# Side-chain swaps in a minibinder against the IMD domain of BAR/IMD domain-containing adapter protein 2

The starting design was a 64-residue minibinder with two helices joined by a loop and a long, mostly acidic tail. It had no well-defined placement on its target, the IMD domain of human BAR/IMD domain-containing adapter protein 2. Nothing was measured at the bench: all structures and effects on binding were computed.

Starting design: RIKYYFQLLKNYLKNNPGGSNSWFTPEELQILIEALLEEALEEEDDDDDDDDDDDDEEEERRRR

Target: MSLSRSEEMHRLTENVYKTIMEQFNPSLRNFIAMGKNYEKALAGVTYAAKGYFDALVKMGELASESQGSKELGDVLFQMAEVHRQIQNQLEEMLKSFHNELLTQLEQKVELDSRYLSAALKKYQTEQRSKGDALDKCQAELKKLRKKSQGSKNPQKYSDKELQYIDAISNKQGELENYVSDGYKTALTEERRRFCFLVEKQCAVAKNSAAYHSKGKELLAQKLPLWQQACADPSKIPERAVQLMQQVASN

Folding the sequences together gives this model.
Amino acid sequence: MSLSRSEEMHRLTENVYKTIMEQFNPSLRNFIAMGKNYEKALAGVTYAAKGYFDALVKMGELASESQGSKELGDVLFQMAEVHRQIQNQLEEMLKSFHNELLTQLEQKVELDSRYLSAALKKYQTEQRSKGDALDKCQAELKKLRKKSQGSKNPQKYSDKELQYIDAISNKQGELENYVSDGYKTALTEERRRFCFLVEKQCAVAKNSAAYHSKGKELLAQKLPLWQQACADPSKIPERAVQLMQQVASN
Amino acid sequence: RIKYYFQLLKNYLKNNPGGSNSWFTPEELQILIEALLEEALEEEDDDDDDDDDDDDEEEERRRR
């Protein structure tokens, strides 16, 4: 039944809007809140890392001023500098996460709270208007056919009957087209919101990959050199050995 | 309240000057703008309808 399909598509359209309003957007608000908690924790990590590696620099200064471990000062400075570079990359990721994802999503969800109800109301009002116009034409045809059945000359109603049949066909098509266009629009709005979320998550993933890649590159390059620098903990400078030998001779 | 949503819209437009993955199309933005403007006019009418007995300096918000 053509009217039954139009009614089903109309219900599907309303359900898309209601699902965005009642499920997607509240879930997105929670997603944003959890993102803010995640950002705060990562900012805490960058703050603690700065303090930790500043302390490592202090240890490097002590080594550089030592009599037996001066070369380990440079190793400790290099360790701190590598981690400073990694921390800078994490801070860039956090700026993008805050400015380009969380803030953007929050603004859009807040605007959606006004947009979606207006959009659904606009669709419902026009669908109802077109349905009412069709129903009126159908009622008029039914009245005309009753008149024709009681008439001695039913052919004098024939032209008017064809006019109503044509009007009903046209109005039914207009209603069906409007409901079909409405369904397409609702699905497009739904899809655009998911696509936006995925796109912004891809941007976060790209920055996260850059952060991890930087850490892997720098640490893999330096770690063997640092391990070699401390491989002999009993080593003392040749100058110190020479001094000890001179004192013992005398 | 309605001023808050207009500021949000202004910020959205500044941050989304155009692009392939906009949250709102131009048609959807027009629907949103019309809804906000209609609500703003209704708030002014509500302030005019509230007499001196309830001197509420804040604009009545919400739609009609």
């Amino acid at each position: 039944m053509s009217l039954s399909r139009s009614e089903e598509m109309h219900r599907l359209t309303e359900n898309v809007y209601k699902t965005i309003m009642e499920q997607f957007n509240p879930s997105l608000r929670n997603f944003i809140a959890m993102g803010k908690n995640y950002e705060k924790a990562l900012a805490g990590v960058t703050y603690a890392a700065k303090g930790y590696f500043d302390a490592l620099v202090k240890m490097g200064e002590l080594a550089s001023e030592s009599q037996g471990s001066k070369e380990l000062g440079d190793v400790l400075f290099q360790m701190a500098e590598v981690h400073r570079q990694i921390q800078n990359q994490l801070e860039e990721m956090l700026k993008s996460f805050h400015n380009e994802l969380l803030t953007q999503l929050e603004q859009k969800v807040e605007l959606d709270s006004r947009y979606l109800s207006a959009a659904l109301k606009k669709y419902q009002t026009e669908q109802r208007s077109k349905g009412d116009a069709l129903d009126k034409c159908q009622a008029e045809l039914k009245k005309l056919r009753k008149k024709s059945q009681g008439s001695k000359n039913p052919q004098k109603y024939s032209d008017k009957e064809l006019q109503y049949i044509d009007a009903i066909s046209n109005k039914q098509g207009e209603l069906e087209n409007y409901v079909s266009d409405g369904y397409k629009t609702a699905l497009t709005e739904e899809r655009r919101r998911f696509c936006f979320l995925v796109e912004k998550q891809c941007a976060v993933a790209k920055n996260s990959a850059a952060y991890h890649s930087k850490g892997k590159e720098l640490l893999a390059q330096k770690l063997p050199l640092w391990q070699q620098a401390c491989a002999d903990p009993s080593k003392i400078p040749e100058r110190a050995v020479q001094l000890m030998q001179q004192v013992a001779s005398n | 309240r309605i001023k808050y949503y207009f500021q949000l819209l202004k910020n959205y437009l500044k941050n989304n000057p155009g692009g392939s993955n906009s949250w709102f199309t131009p048609e959807e933005l027009q629907i949103l703008i019309e809804a906000l403007l209609e609500e703003a006019l209704e708030e002014e009418d509500d302030d005019d309808d509230d007499d001196d007995d309830d001197d509420d300096e804040e604009e009545e918000r919400r739609r009609r």

Each design was made from, and compared with, the best one so far, called the baseline. Residues numbered above 100 belong to the target, and the rest to the binder unless marked otherwise.

## F24→Y

This swap added a hydroxyl to the loop residue F24, whose partners could not be assigned in the starting design. The predicted effect was neutral, and the baseline stood. The binder's placement remained uncertain.

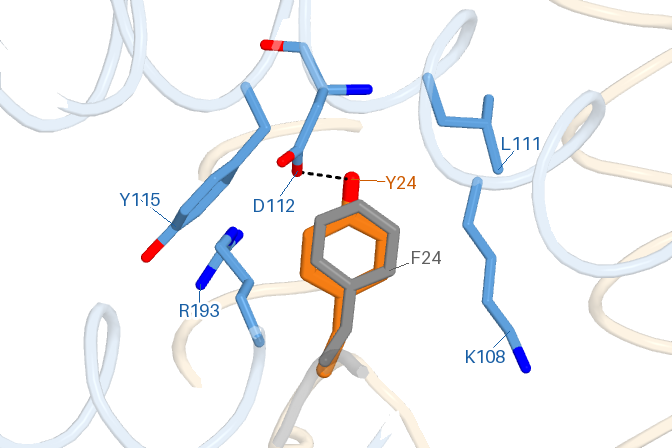
F24→Y, with the old side chain in gray, the new one in orange and target residues K108, L111, D112, Y115 and R193 in blue. Only one of the repeated predictions is pictured each time, with dashes for its possible hydrogen bonds; only those that persist from model to model count as bonds in the text.

## L32→Y

L32, in the second helix and also without assignable partners, became a larger aromatic residue. The result was a predicted loss, and the swap was dropped. Neither version docked reliably, so contacts could not explain it.

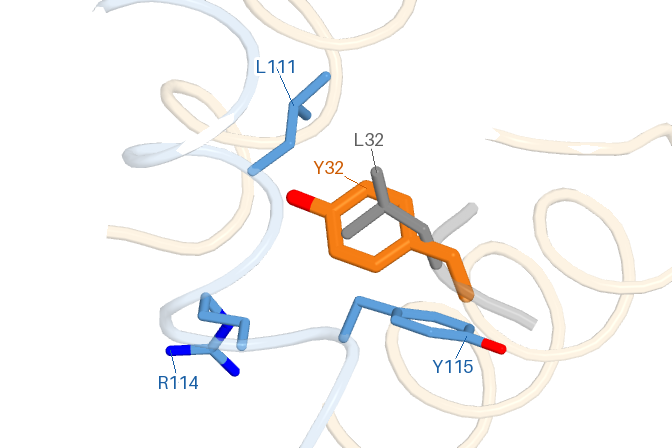
L32→Y beside target L111, R114 and Y115.

## N15→Q/S22→Q/W23→E/L32→D

Glutamines replaced N15 in the first helix and S22 in the loop, while acids replaced the hydrophobic W23 in the loop and L32 in the second helix. None had defined contacts beforehand. The predicted effect was negative, and the set was discarded. The binder still lacked a clear placement, and no single swap could be blamed.

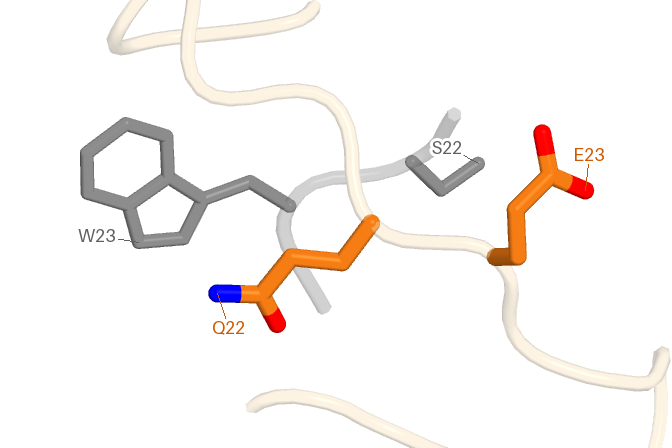
W23→E and S22→Q, with the old binder laid onto the new pose.

## R1→S

The N-terminal arginine, which had no identifiable partner, became a small, uncharged serine. A predicted gain followed, and this design became the baseline.

The binder now settled against the target helices spanning Q104 to K122 and E189 to E199. S1 itself made no lasting contact with them, so any role it played was probably indirect.

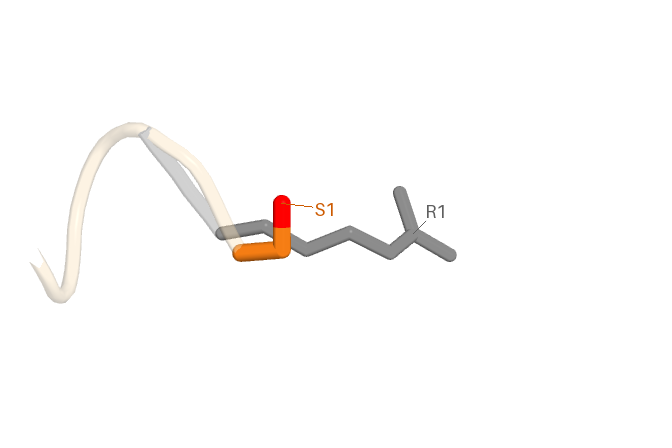
R1→S at the binder's N terminus.

## Y12→W

Y12, in the first helix, lay against target K108 and L111. Enlarging it to tryptophan gave a predicted loss, so tyrosine stayed. The binder's placement became uncertain again, suggesting that the broader indole fitted poorly against these side chains.

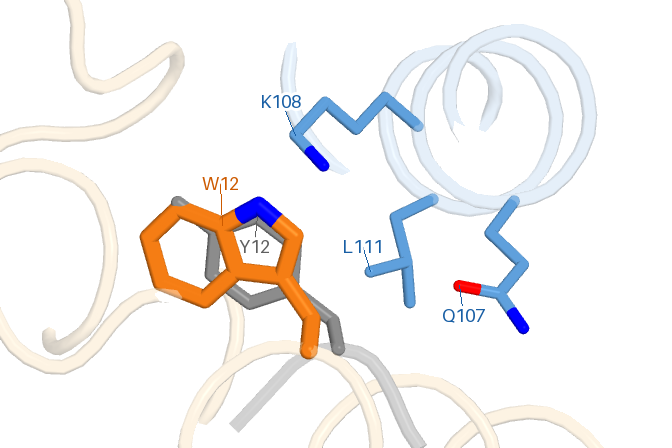
Y12→W near target Q107, K108 and L111.

## Y12→E/W23→R/T25→Y/E28→Y

Before these swaps, Y12 rested on target K108 and L111. W23 lay among K108, D112, R193 and F196, hydrogen-bonding to D112, and the loop residue T25 grazed R192. E28, in the second helix, formed a salt bridge with R192 and touched Y115 and the like-charged E189.

The combined predicted effect was negative, and the baseline was kept. No reliable docking remained. Replacing two aromatic interface residues with charged ones may have contributed, although the new tyrosines could also have interfered.

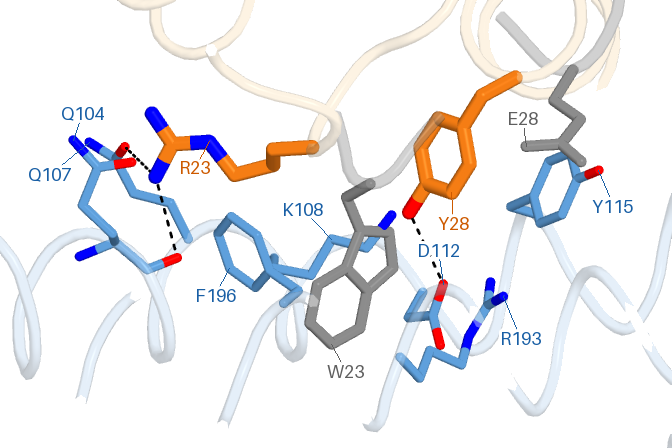
W23→R and E28→Y with target residues including K108, D112, Y115, R193 and F196.

## I31→W

I31, in the second helix, sat against target Y115, A118 and K122. Tryptophan here brought a predicted loss and was not retained. The binder lost its defined position, plausibly because the indole was too bulky for the space between the helices.

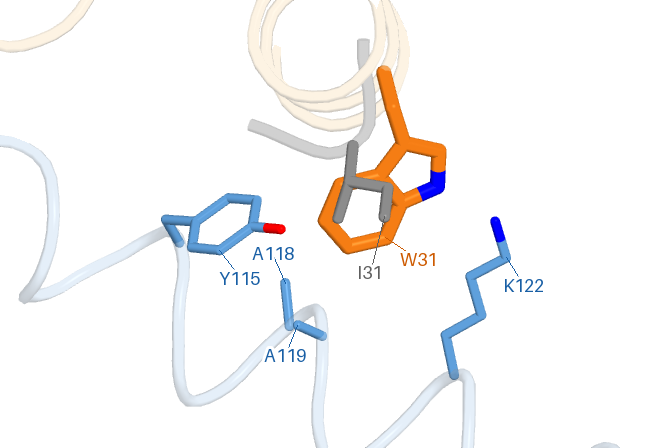
I31→W beside target Y115, A118, A119 and K122.

## W23→D

A short acid replaced the loop tryptophan, which had contacted target K108, D112, R193 and F196 and donated a hydrogen bond to D112. The predicted gain was large, and the design became the baseline.

D23 formed a salt bridge with K108, still touched F196 and made a backbone hydrogen bond with R192. Elsewhere, Y4 gained contact and a hydrogen bond with E110, and L9 reached L111. E28 no longer pressed against E189, while L36 and E39 lost their packing with R114. An acid plausibly suited a site bordered by K108, R192 and R193, though the wider rearrangement may have mattered as much.

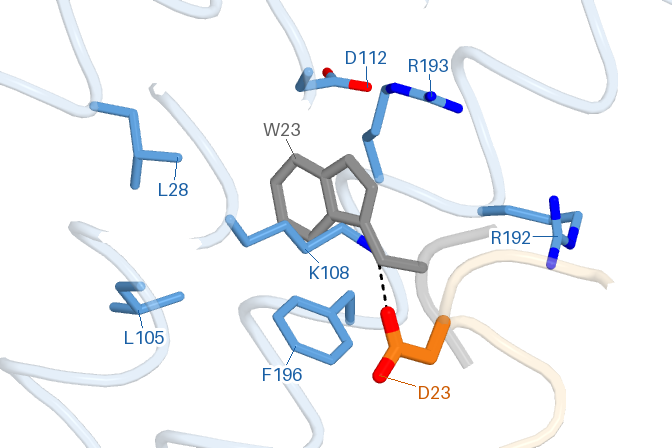
W23→D among target L28, L105, K108, D112, R192, R193 and F196.

## N16→D/D23→W/E28→S

This design restored tryptophan in place of D23, which had engaged target K108, R192 and F196. It also changed the loop residue N16, which brushed Q104, and shortened E28, which touched Y115 and paired with R192 close to E189. The predicted effect was slightly positive, and all three swaps were carried forward.

W23 recovered its earlier contacts, including the D112 hydrogen bond, and added target L28. S28 stayed against Y115, and D16 had no regular partner. N21 gained a hydrogen bond to E199 and S22 a backbone one with R192, while the Y4 contacts with E110 and the L9 contact with L111 lapsed. Because aspartate had been favored at position 23 when swapped alone, tryptophan could not be credited. Removing the repulsion between E28 and E189 may have helped.

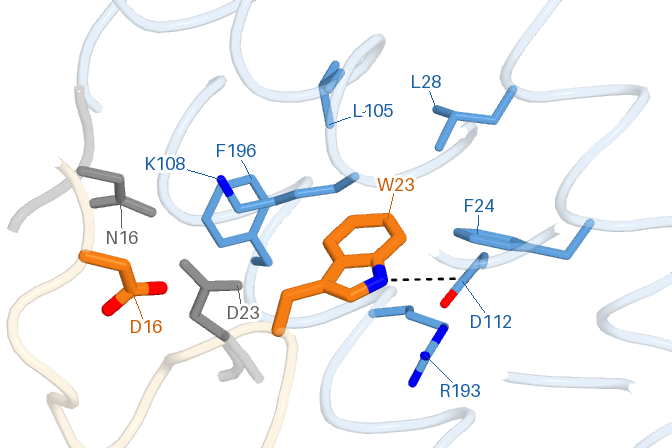
D23→W and N16→D with target F24, L28, L105, K108, D112, R193 and F196.

## N11→D/F24→Y/T25→S/S28→A

N11, in the first helix, just reached target Q107. F24 lay on L111 and Y115, T25 on R192, and S28 on Y115. Together the four swaps gave a slight predicted gain and entered the baseline.

Y24 kept the ring contacts and added hydrogen bonds to the side chain and backbone of D112. A28 remained on Y115, D11 and S25 only skimmed their neighbors, and L32 lost contact with R114. The new hydrogen bonds and alanine's preference for helices were both plausible contributors. Neither was isolated here, and F24→Y alone had made no clear difference in the undocked starting design.

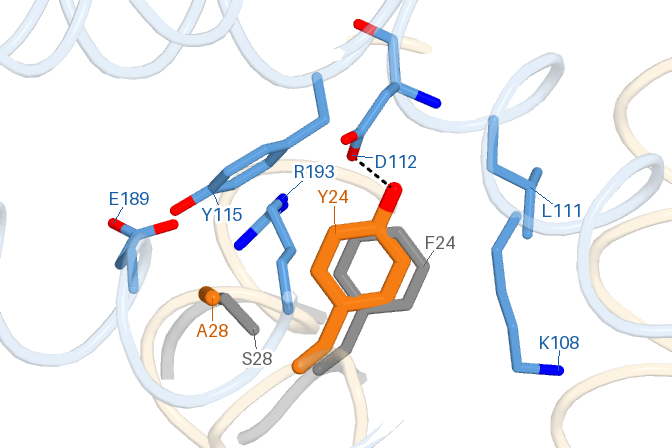
F24→Y and S28→A near target K108, L111, D112, Y115, E189 and R193.

## G19→E/S20→P/S22→A

All three swaps fell in the loop, where G19 and S20 lightly touched target R192 and S22 made a backbone hydrogen bond with it. A large predicted loss resulted, leaving the baseline unchanged.

E19 met F196, P20 met E199, and A22 kept the backbone bond. Y12 gained a hydrogen bond to Q107, and L13 and D16 reached K108. However, Y5 left R114, and L8 left E110 and L111. Losing a flexible glycine while adding a proline may have reshaped the loop and displaced the first helix.

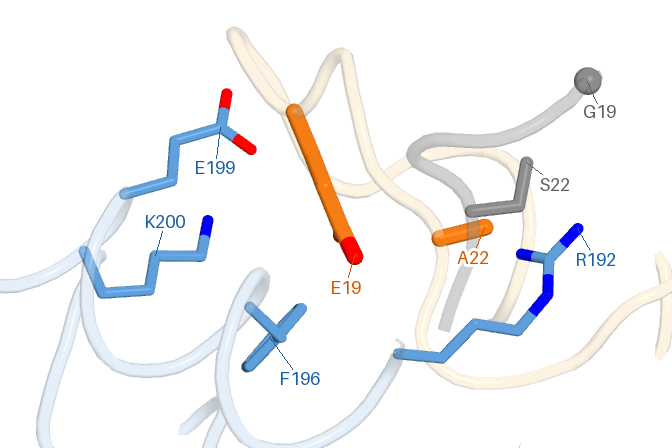
G19→E and S22→A with target R192, F196, E199 and K200, the old binder laid onto the new pose.

## Y4→R/D11→H/W23→Y

In the first helix, Y4 and D11 made marginal contact with target E110 and Q107, respectively. W23 occupied a site lined by target F24, L28, K108, D112, R193 and F196. The predicted effect was strongly negative, and none of the swaps was kept.

R4 formed a salt bridge with E110 and H11 a hydrogen bond with Q107, and Y5 and D16 also gained polar contacts. Y23, however, lost target F24, L28 and D112, while L8, Y12 and Y24 all came off L111. The added polar interactions apparently did not make up for the lost packing.

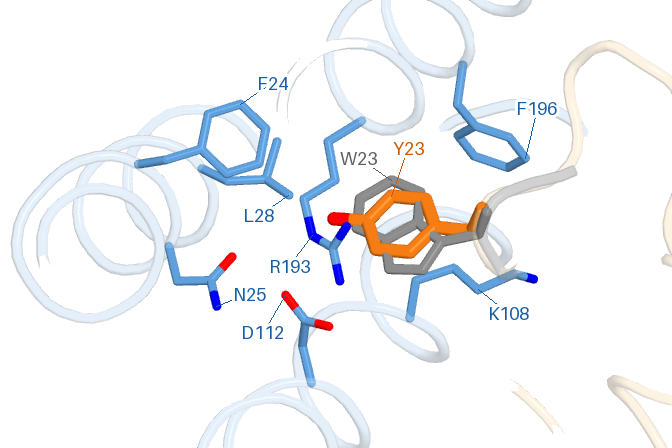
W23→Y among target F24, N25, L28, K108, D112, R193 and F196.

## S22→A

This swap removed the hydroxyl of S22, whose link to target R192 was a backbone hydrogen bond. There was no appreciable predicted gain or loss, and serine stayed. A22 made the same bond, suggesting that the hydroxyl mattered little.

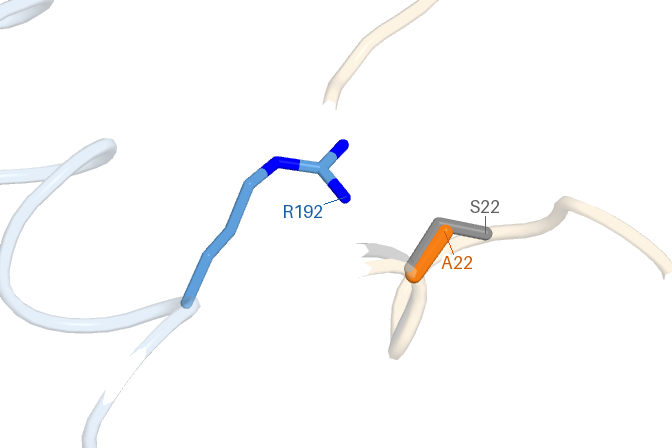
S22→A beside target R192.

## S20→W/A35→W/E39→W

Tryptophans replaced S20, which grazed target R192, and two residues of the second helix. Of these, A35 brushed R114 and A118, and E39 formed a salt bridge with R114. The design showed a large predicted loss and was set aside.

W20 lay on Q107, K108 and L111, a surface previously used by the first helix. W35 touched R114, whereas W39 found no stable partner. Y4 and Y5 made new contacts around E110 and L111, but L8 lost both residues and Y5 lost R114. The added bulk probably forced a different seating, besides costing the salt bridge.

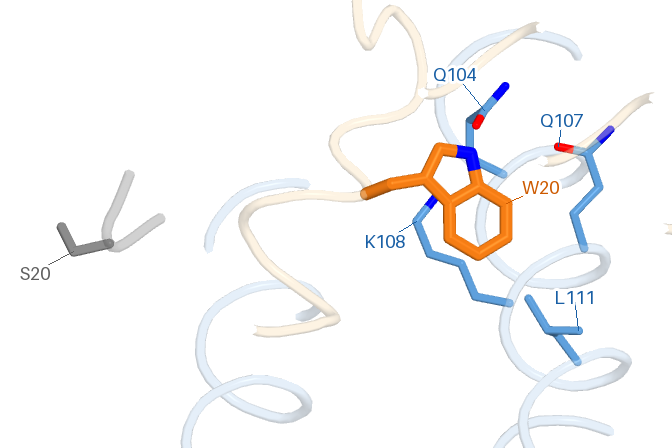
S20→W near target Q104, Q107, K108 and L111, with the old binder laid onto the new pose.

## Y4→R

Y4, in glancing contact with target E110, was now swapped alone. The predicted effect was slightly negative, and tyrosine was retained.

R4 lay against E110 and formed a salt bridge with it. D16 paired with K108, S22 gained a hydrogen bond to R192, and E39 settled against R114, but L8 lost contact with E110. That loss may have offset the additions, although the contacts gave no clear explanation.

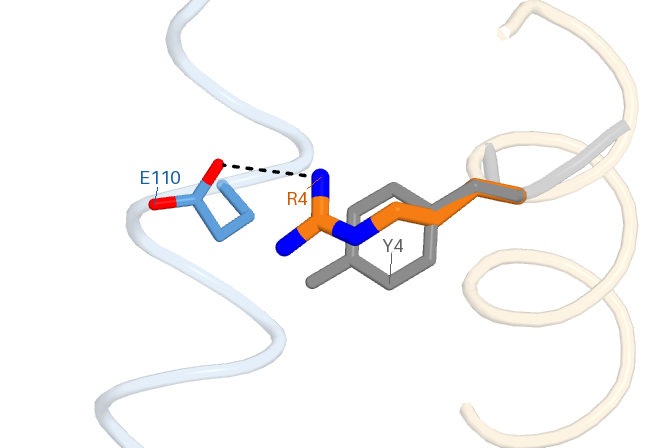
Y4→R beside target E110.

## Y4→R/K14→R/D54→A/D55→E

The swap of Y4, at the edge of target E110, was combined with swaps at K14 in the first helix and D54 and D55 in the second, none of which consistently touched the target. The outcome was a predicted loss, and the baseline held.

R4 again paired with E110, and L8 again lost it. Y5 gained a hydrogen bond to E110, and E39 lay against R114. The other three swapped residues stayed off the interface, so any contribution from them was unexplained.

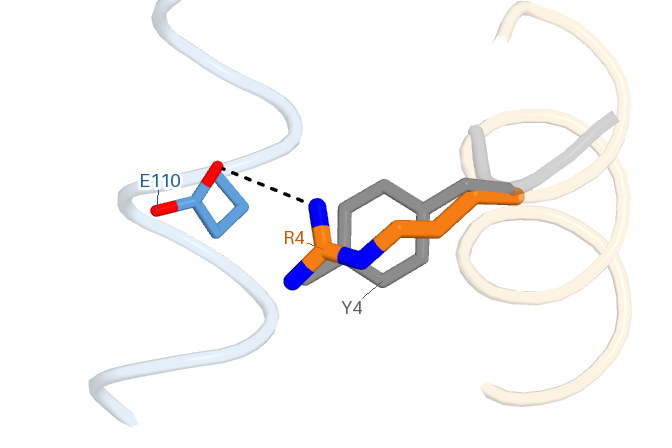
Y4→R in the combined design, with target E110.

## P17→G/S20→P/I33→L/D55→E

P17 and S20 lay in the loop, and I33 and D55 in the second helix. Only S20 reached the target, lightly, at R192. The predicted effect was about neutral, and the swaps were not adopted.

P20 kept that light contact, D16 paired with K108, and L32 regained R114. Proline was thus tolerated at position 20 in this setting, as S22→A had been alone. This pointed to G19→E, or the combination, as the cause of the earlier loss with the loop swaps, without proving either.

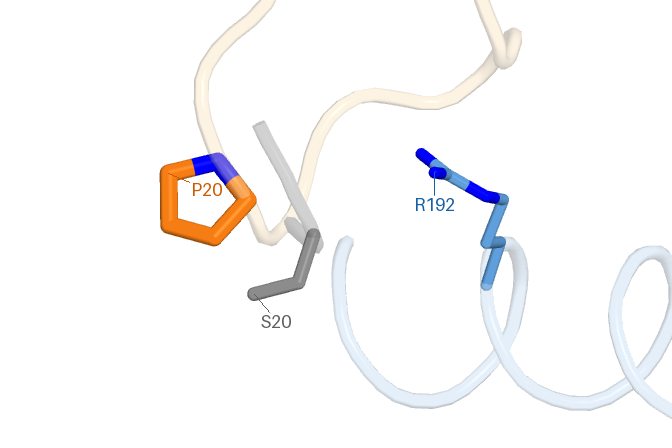
S20→P beside target R192.

## The best design

The best design was the baseline established by N11→D/F24→Y/T25→S/S28→A. It differed from the start by R1→S/N11→D/N16→D/F24→Y/T25→S/E28→A and represented a large predicted gain over it. Its interface was modelled with moderate confidence.

Final design: SIKYYFQLLKDYLKNDPGGSNSWYSPEALQILIEALLEEALEEEDDDDDDDDDDDDEEEERRRR

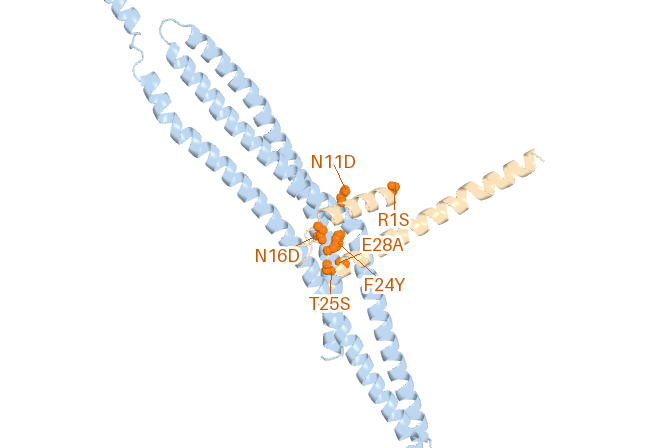
The final complex, with the target in pale blue, the binder in pale orange and side chains that differ from the start as orange spheres.

## What the predictions favored

The predictions favored hydrophobic coverage of target L111 and Y115. From the first helix, L8 and Y12 covered L111 and its neighbors, while the ring of Y5 lay across E110 and R114. From the second, the small A28 and the aliphatic I31 and L32 gathered around Y115. L36 and the acidic E39 engaged R114.

In the loop, tyrosine at position 24 combined ring packing with hydrogen bonds to target D112. Position 23 allowed two solutions: aspartate paired with K108, which gave the only large predicted gain from a single swap, or tryptophan lying between K108, R193 and F196 and bonding to D112. Either serine or alanine at position 22 supported the backbone bond with R192.

The predictions disfavored tryptophan at positions 12 and 31 and, in the undocked start, tyrosine at 32. Combinations that replaced G19, put tyrosine at 23 or added several tryptophans gave large predicted losses, though the individual causes were not separated. An acid near target E189 may also be better avoided. New salt bridges did not rescue designs that pulled L8 away from E110 or L111, so the predictions favored preserving that packing over adding polar contacts around it.